Target, a DUF6974 domain-containing protein: MSDIFTSVVLVTFPSEVQYDNWLTKFKTFYNKKAIEFLSENGQISQRASRVWGDDVIRITIIWTYRDYDAYERCQKFHSQWGKVGGKYIAKASGYRGYEVWSDLDVISQG

Starting design, an 86-residue minibinder: MSERAEELIEKLDADTLEDLILQFEAEVMMAGGRLEREVVAEGARDIAKSAEDPNAIALLEELAERPSTPEEVLRALREAYERHLQ

In silico complex, binder last:
Amino acid sequence: MSDIFTSVVLVTFPSEVQYDNWLTKFKTFYNKKAIEFLSENGQISQRASRVWGDDVIRITIIWTYRDYDAYERCQKFHSQWGKVGGKYIAKASGYRGYEVWSDLDVISQG
Amino acid sequence: MSERAEELIEKLDADTLEDLILQFEAEVMMAGGRLEREVVAEGARDIAKSAEDPNAIALLEELAERPSTPEEVLRALREAYERHLQ
């Protein structure tokens, strides 16, 4: 059974201006030093994608972590971002769980 | 804290103050909670790499050369930010 823990958040913005401002600050906060720190604390990846084909302004952010404890350690850092990022968003919905399958498991088979 | 740093903080707008507070809090967290002046100096150098506001750049350069403790810096930034909210 995989210990990999995944967090998915859908963020909806009230306008393109609020989205643009949020994204600019997001990129500044999550710089190389921050990403290296998160990696040292067990974060495997962090990716944000703009939702397509929708009349709402929305992004999907996906995190993966080595285990739940890594998620908890990294969440302390992510909450610092939330103090400012939260001012730009209309809502956010979160979904979390353990990984049940990965194509990497197939690729690594000899 | 140096008199120059205090003067520069007073020239910053609310958005810039909020960003600097966030960034220095993150620097303390990345330093394992250490509250030494060197955390501020190292953090200021890193933050300056992406700063655009001339007064923010000048402040960060001052803090890199003559750092205060994280507590002193954050207190000064937060007090200035609160004055903008009134």

The site is mostly helical. The target offers nonpolar F29, F37, F77, W81 and V84, along with lysines including K25, K33, K83 and K87, and the binder meets them mainly with its second helix. All structures and binding effects here are computed, so experiments might tell a different story. Each candidate makes one or more swaps in the incumbent, the best design so far, and is judged against it.

What does D19E/E27A do to binding? Binder D19 starts with a salt bridge to target K25, and binder E27 with one to target K33.

Prediction: It weakens binding. The longer E19 reaches target K25, V84 and K87, but A27 makes no lasting contact, and binder D15 and E18 lose their salt bridges. The losses seem to outweigh the gains.

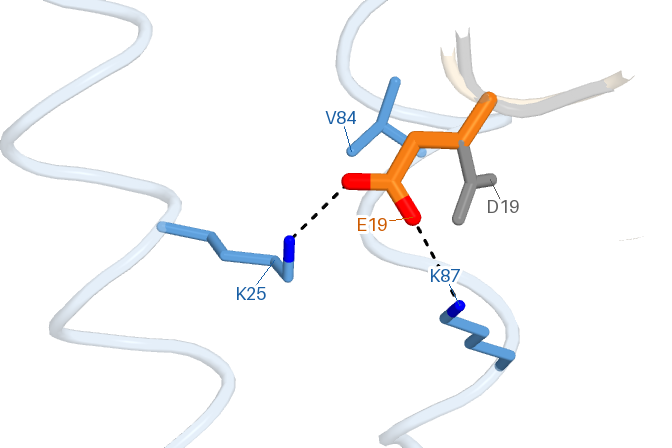
D19E near target K25, V84 and K87, with the old side chain in gray, the new in orange and target residues in blue. Each close-up shows one of several predicted models, with close polar atoms joined by dashes; the discussion ignores those that don't recur across predictions.

Could D19E/E25Q give the binder a tighter hold? Binder D19 pairs with target K25, while binder E25 hydrogen-bonds to target Q80 and bridges to K83.

Prediction: No, a far looser hold. No reliable bound arrangement emerges, so the contacts cannot tell us why.

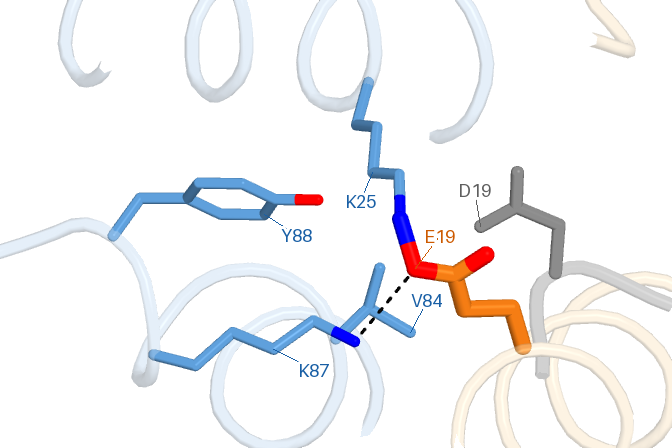
D19E near target K25, V84, K87 and Y88.

What's the effect of D19L? It gives up the salt bridge to target K25.

Prediction: Positive, and strongly so. Binder L19 rests against target K25 and T28. Lysine has a long hydrocarbon stem and threonine a methyl group, so this spot probably rewards nonpolar cover more than an exposed charge pair. This candidate becomes the incumbent.

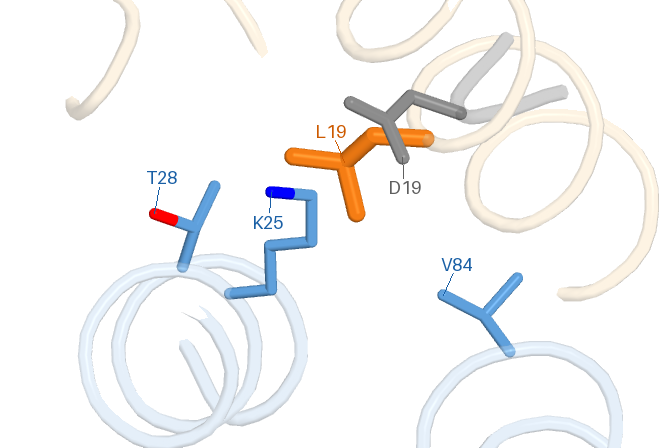
D19L near target K25, T28 and V84.

Is it true that G33K would leave binding unaffected? Binder G33 lies in a loop, without lasting target contact.

Prediction: No, binding would drop. The new lysine finds no partner either, so contacts do not explain this. The loop may need glycine's flexibility.

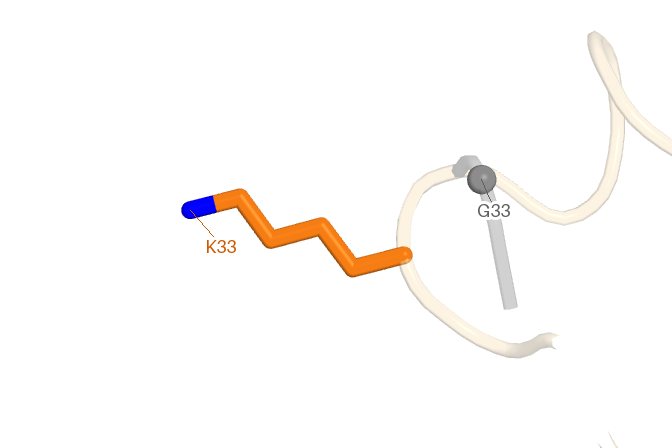
G33K, with no target residue near enough to draw.

How would binding shift if the binder took on M30V? Its M30, on the second helix, lies against target K33, F37 and F77.

Prediction: It would likely weaken sharply. V30 keeps target K33 and F37 but loses F77, and a new hydrogen bond from binder Y81 to target K87 does not compensate. Methionine's reach appears to matter.

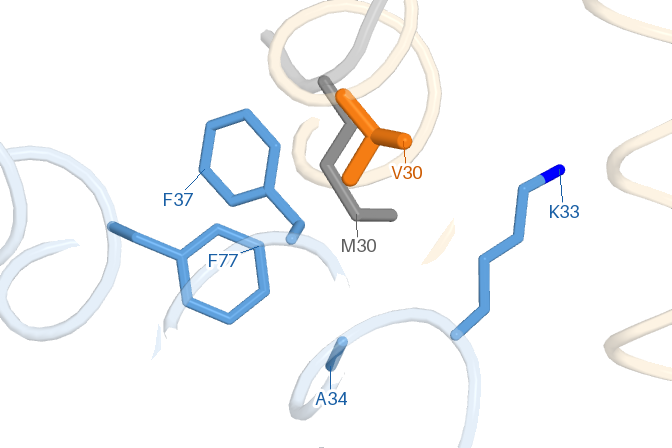
M30V near target K33, A34, F37 and F77.

What does Q23M do to binding? Binder Q23, also on the second helix, only grazes target T28.

Prediction: Nothing notable; binding holds steady. M23 settles against target T28 and F29, but the extra contact brings no clear benefit, and the incumbent stays.

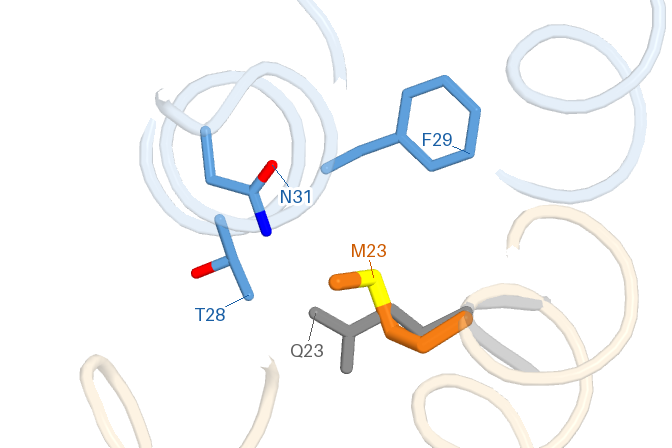
Q23M near target T28, F29 and N31.

Could E18D/Q23M tighten the hold? Binder E18 leans on target V84 and K87 and forms a salt bridge with the latter; binder Q23 brushes target T28.

Prediction: No, the hold stays similar. D18 keeps the bridge without the packing, M23 meets target T28 and F29, and binder Y81 hydrogen-bonds to target K87. A shorter acid seems adequate in this combination.

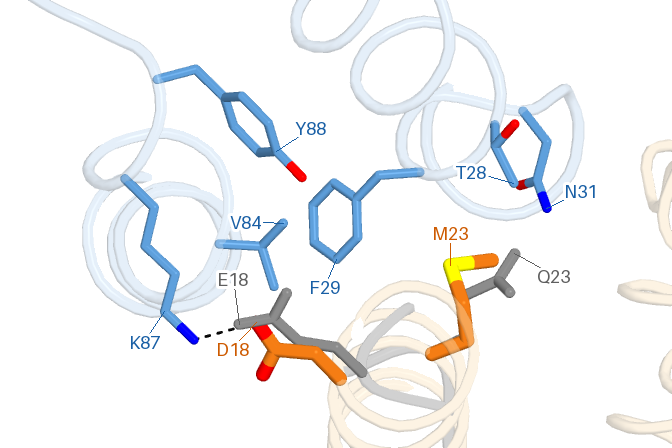
E18D/Q23M near target T28, F29, N31, V84, K87 and Y88.

What's the effect of L19D/L35P? Binder L19 covers target K25 and T28, while L35, in a binder loop, has no regular partner on the target.

Prediction: Negative, by a wide margin. D19 regains its bridge to target K25, and binder E25 loses its bridge to target K83. Undoing the helpful leucine is a likely cause, though proline may also strain the loop.

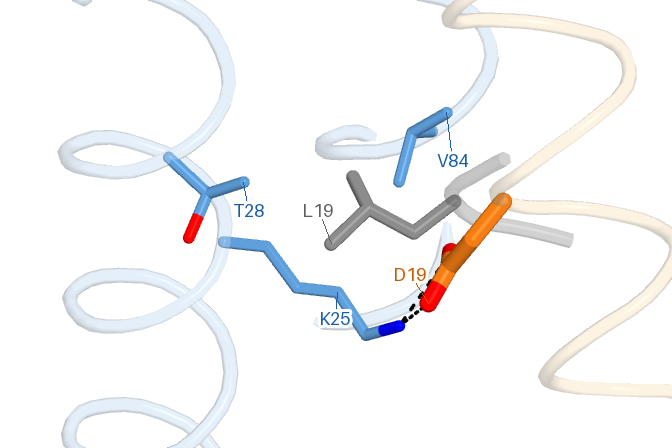
L19D near target K25, T28 and V84.

Is it true that A26Q would leave binding unchanged? Binder A26 sits against the rings of target F29 and F77.

Prediction: No, binding would drop steeply. Q26 keeps both contacts and hydrogen-bonds to the backbone of target F29, but packing is lost between binder L22 and target W81, and between binder E18 and target K87. The larger side chain probably wedges the helix away.

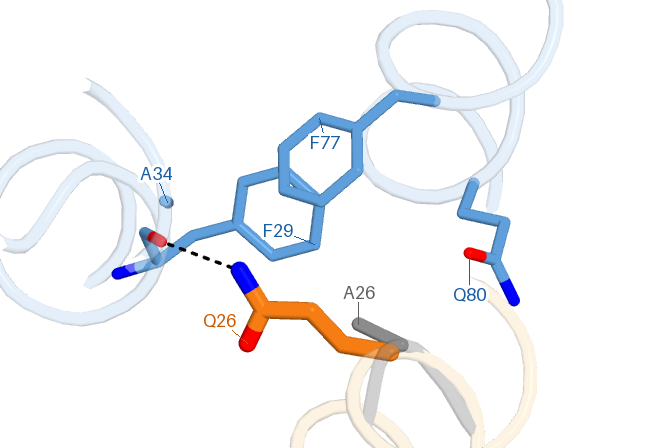
A26Q near target F29, A34, F77 and Q80.

How would binding shift with E18L? Binder E18 touches target V84 and K87, pairing with the lysine's charge.

Prediction: It would likely weaken. L18 touches both but cannot form the bridge. Binder L22 also loses target F29 and W81, although binder D15 gains a hydrogen bond to target Y88. Since aspartate is tolerated here, charge seems to matter more than packing.

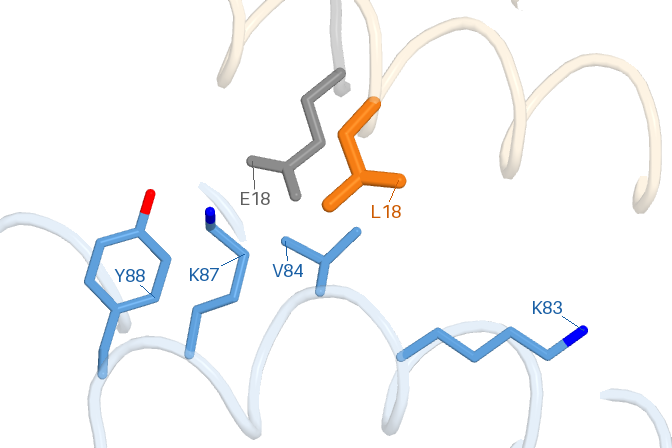
E18L near target K83, V84, K87 and Y88.

What does A26S do to binding? It adds a hydroxyl to the methyl group facing target F29 and F77.

Prediction: Nothing notable. S26 retains both rings, though binder L19 slips off target K25. Set beside glutamine, serine suggests that small size is the main requirement. The incumbent keeps alanine.

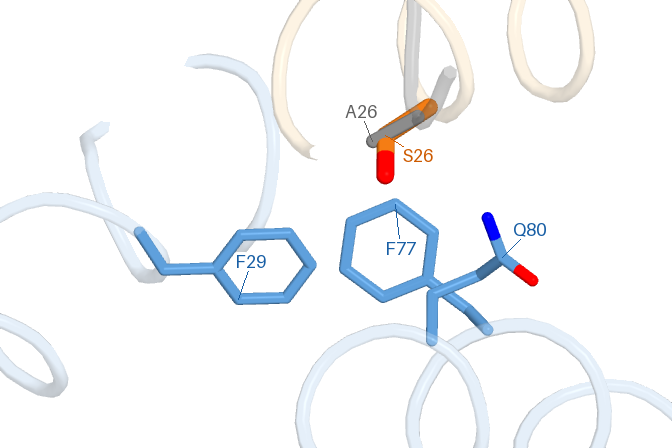
A26S near target F29, F77 and Q80.

Could E7R/Q23M give a tighter hold? E7, on the binder's first helix, has no stable target contact, and binder Q23 skims target T28.

Prediction: No, the hold stays similar. R7 remains unengaged, M23 again meets target T28 and F29, and binder Y81 hydrogen-bonds to target K87. The charge reversal is presumably tolerated because it lies outside the interface.

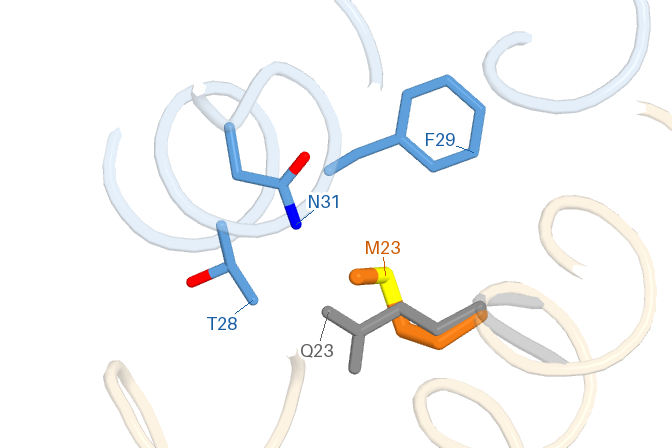
Q23M beside target T28, F29 and N31.

What's the effect of Q23R? It places a positive charge where glutamine lightly touches target T28.

Prediction: Negative. R23 hydrogen-bonds to the backbone of target F29, but binder L19 loses target T28, and binder D46 trades its bridge to target K33 for a hydrogen bond to target N31. Arginine's bulk and charge may unsettle its neighbors.

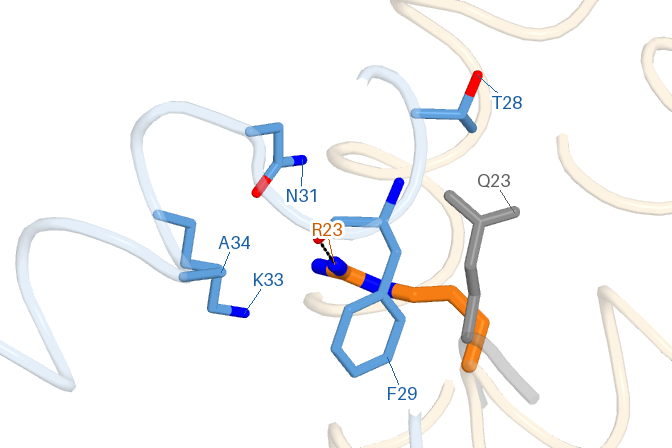
Q23R near target T28, F29, N31, K33 and A34.

Is it true that S50D would leave binding unaffected? S50, on the binder's third helix, just reaches target T28.

Prediction: Yes, essentially unaffected. D50 grazes target N31 instead, so one marginal contact seems to replace another. The swap is not kept.

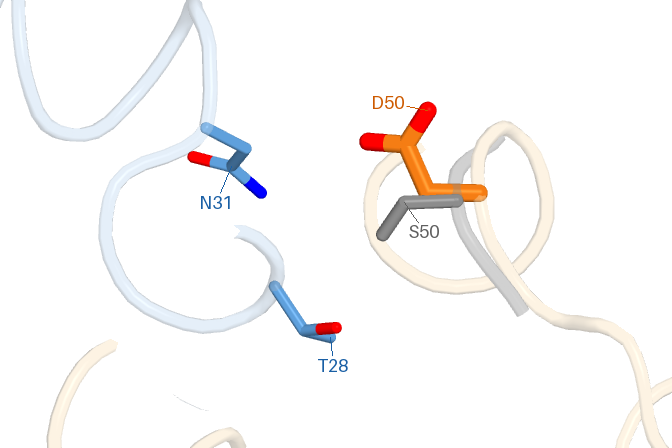
S50D near target T28 and N31.

How would binding shift if the binder took on Q23M/E36D? Its Q23 brushes target T28, and its loop residue E36 makes no lasting target contact.

Prediction: It would probably strengthen. M23 lies against target T28 and F29, while D36 stays unengaged. Q23M alone is neutral, so E36D appears to contribute, though the contacts do not show how. Both swaps join L19 in the new incumbent.

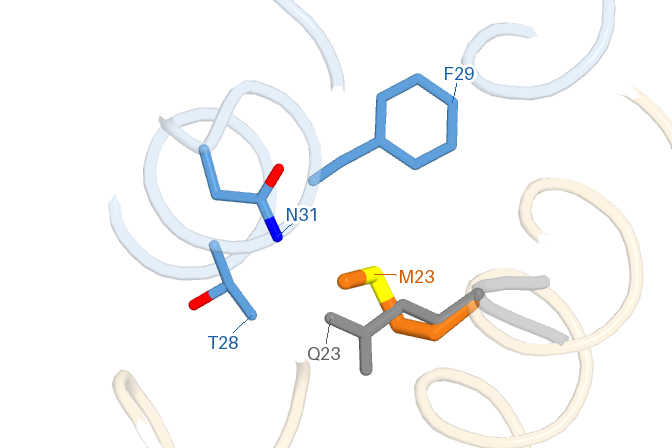
Q23M with target T28, F29 and N31.

What does L22V do to binding? Binder L22 nestles among target F29, Q80, W81 and V84.

Prediction: It strengthens binding. V22 exchanges target W81 for K83 and keeps the others. Binder E18 loses its packing, but binder L19 reaches target V84, and binder D15 gains a bridge to target K87 and a hydrogen bond to Y88. The smaller side chain may let the helix seat better. The incumbent now includes V22.

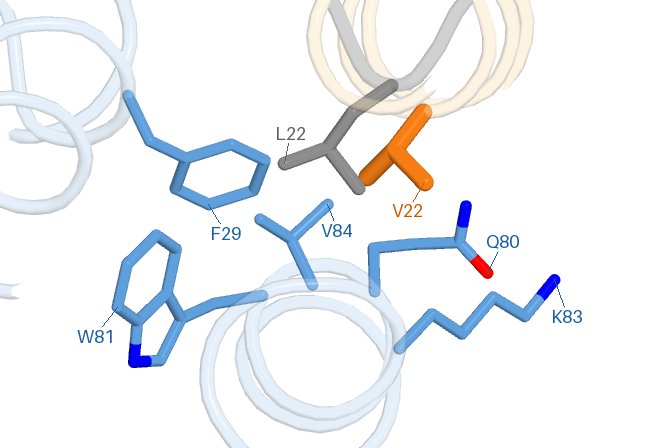
L22V near target F29, Q80, W81, K83 and V84.

Could L19V/M29F tighten the hold? Binder L19 covers target K25, T28 and V84, while binder M29 lies along target K76, F77 and Q80.

Prediction: No, a far looser hold. V19 keeps only target K25, and the new phenylalanine trades target Q80 for F37. Binder V22 and E25 also lose contacts with Q80, and binder S50 loses a hydrogen bond to target T28. Shorter reach at 19, a rigid ring at 29, or both could be responsible.

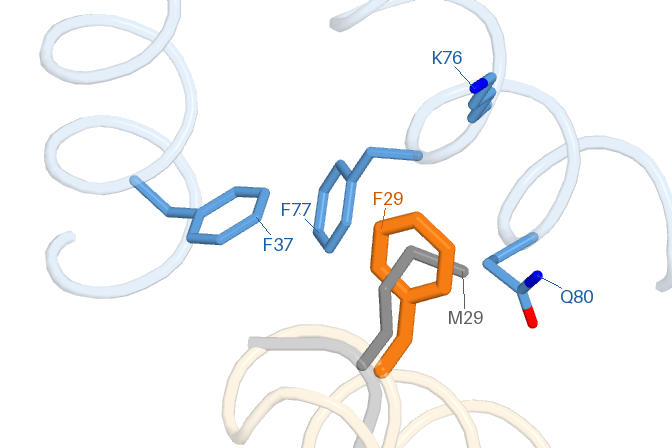
M29F near target F37, K76, F77 and Q80.

What's the effect of V22Y/M29V? Binder V22 touches target F29, Q80, K83 and V84; binder M29 touches target K76, F77 and Q80.

Prediction: Negative, and heavily so. Y22 retains only target K83 and V84, and V29 only target K76. Hydrogen bonds to target Y88 and T28 are lost despite some new packing elsewhere. Tyrosine may be too large and valine too short, but their effects cannot be separated.

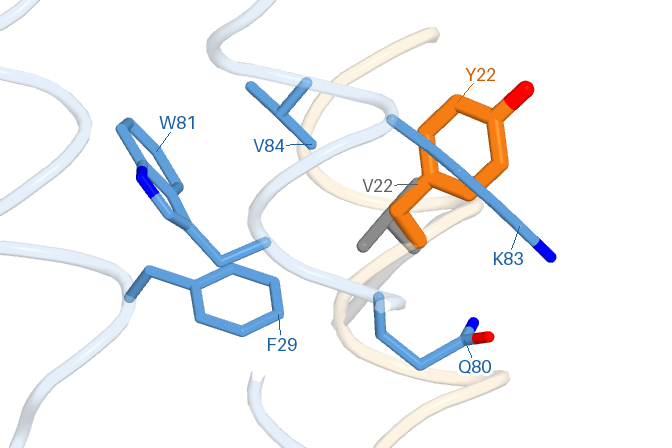
V22Y near target F29, Q80, W81, K83 and V84.

The best design carries D19L/L22V/Q23M/E36D and is predicted to bind far better than the start: MSERAEELIEKLDADTLELLIVMFEAEVMMAGGRLDREVVAEGARDIAKSAEDPNAIALLEELAERPSTPEEVLRALREAYERHLQ

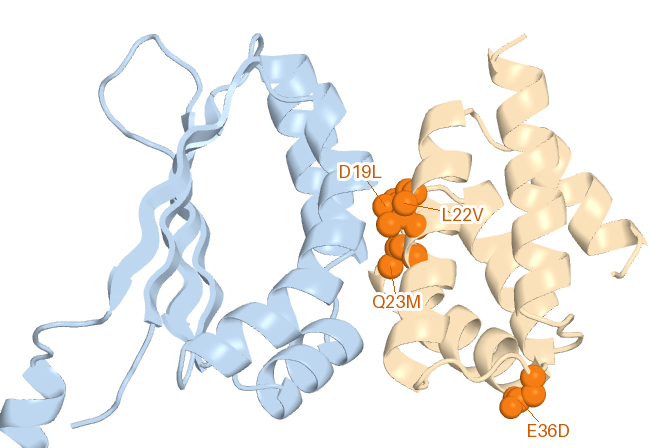
The final complex, with the target in pale blue, the binder in pale orange and the changed side chains as orange spheres.

The predictions favor a binder whose second helix presents nonpolar side chains of well-matched size. That means leucine at 19 over target K25, T28 and V84, compact valine at 22, and a small residue at 26 against target F29 and F77. Long, flexible methionines at 29 and 30 both reach target F77. Methionine at 23 covers target T28 and F29, though its predicted benefit appears only alongside E36D.

Around this core, the favored design sets acids against target lysines: binder D15 and E18 with K87, binder E25 with K83, and binder E27 and D46 with K33. A nearby lysine does not always call for an acid, however, as position 19 shows. The predictions discourage enlarging binder position 26 to glutamine, shortening 30, removing the charge at 18, placing arginine at 23 or replacing loop glycine 33 with lysine. A new hydrogen bond is no assurance of better predicted binding when neighboring packing is lost.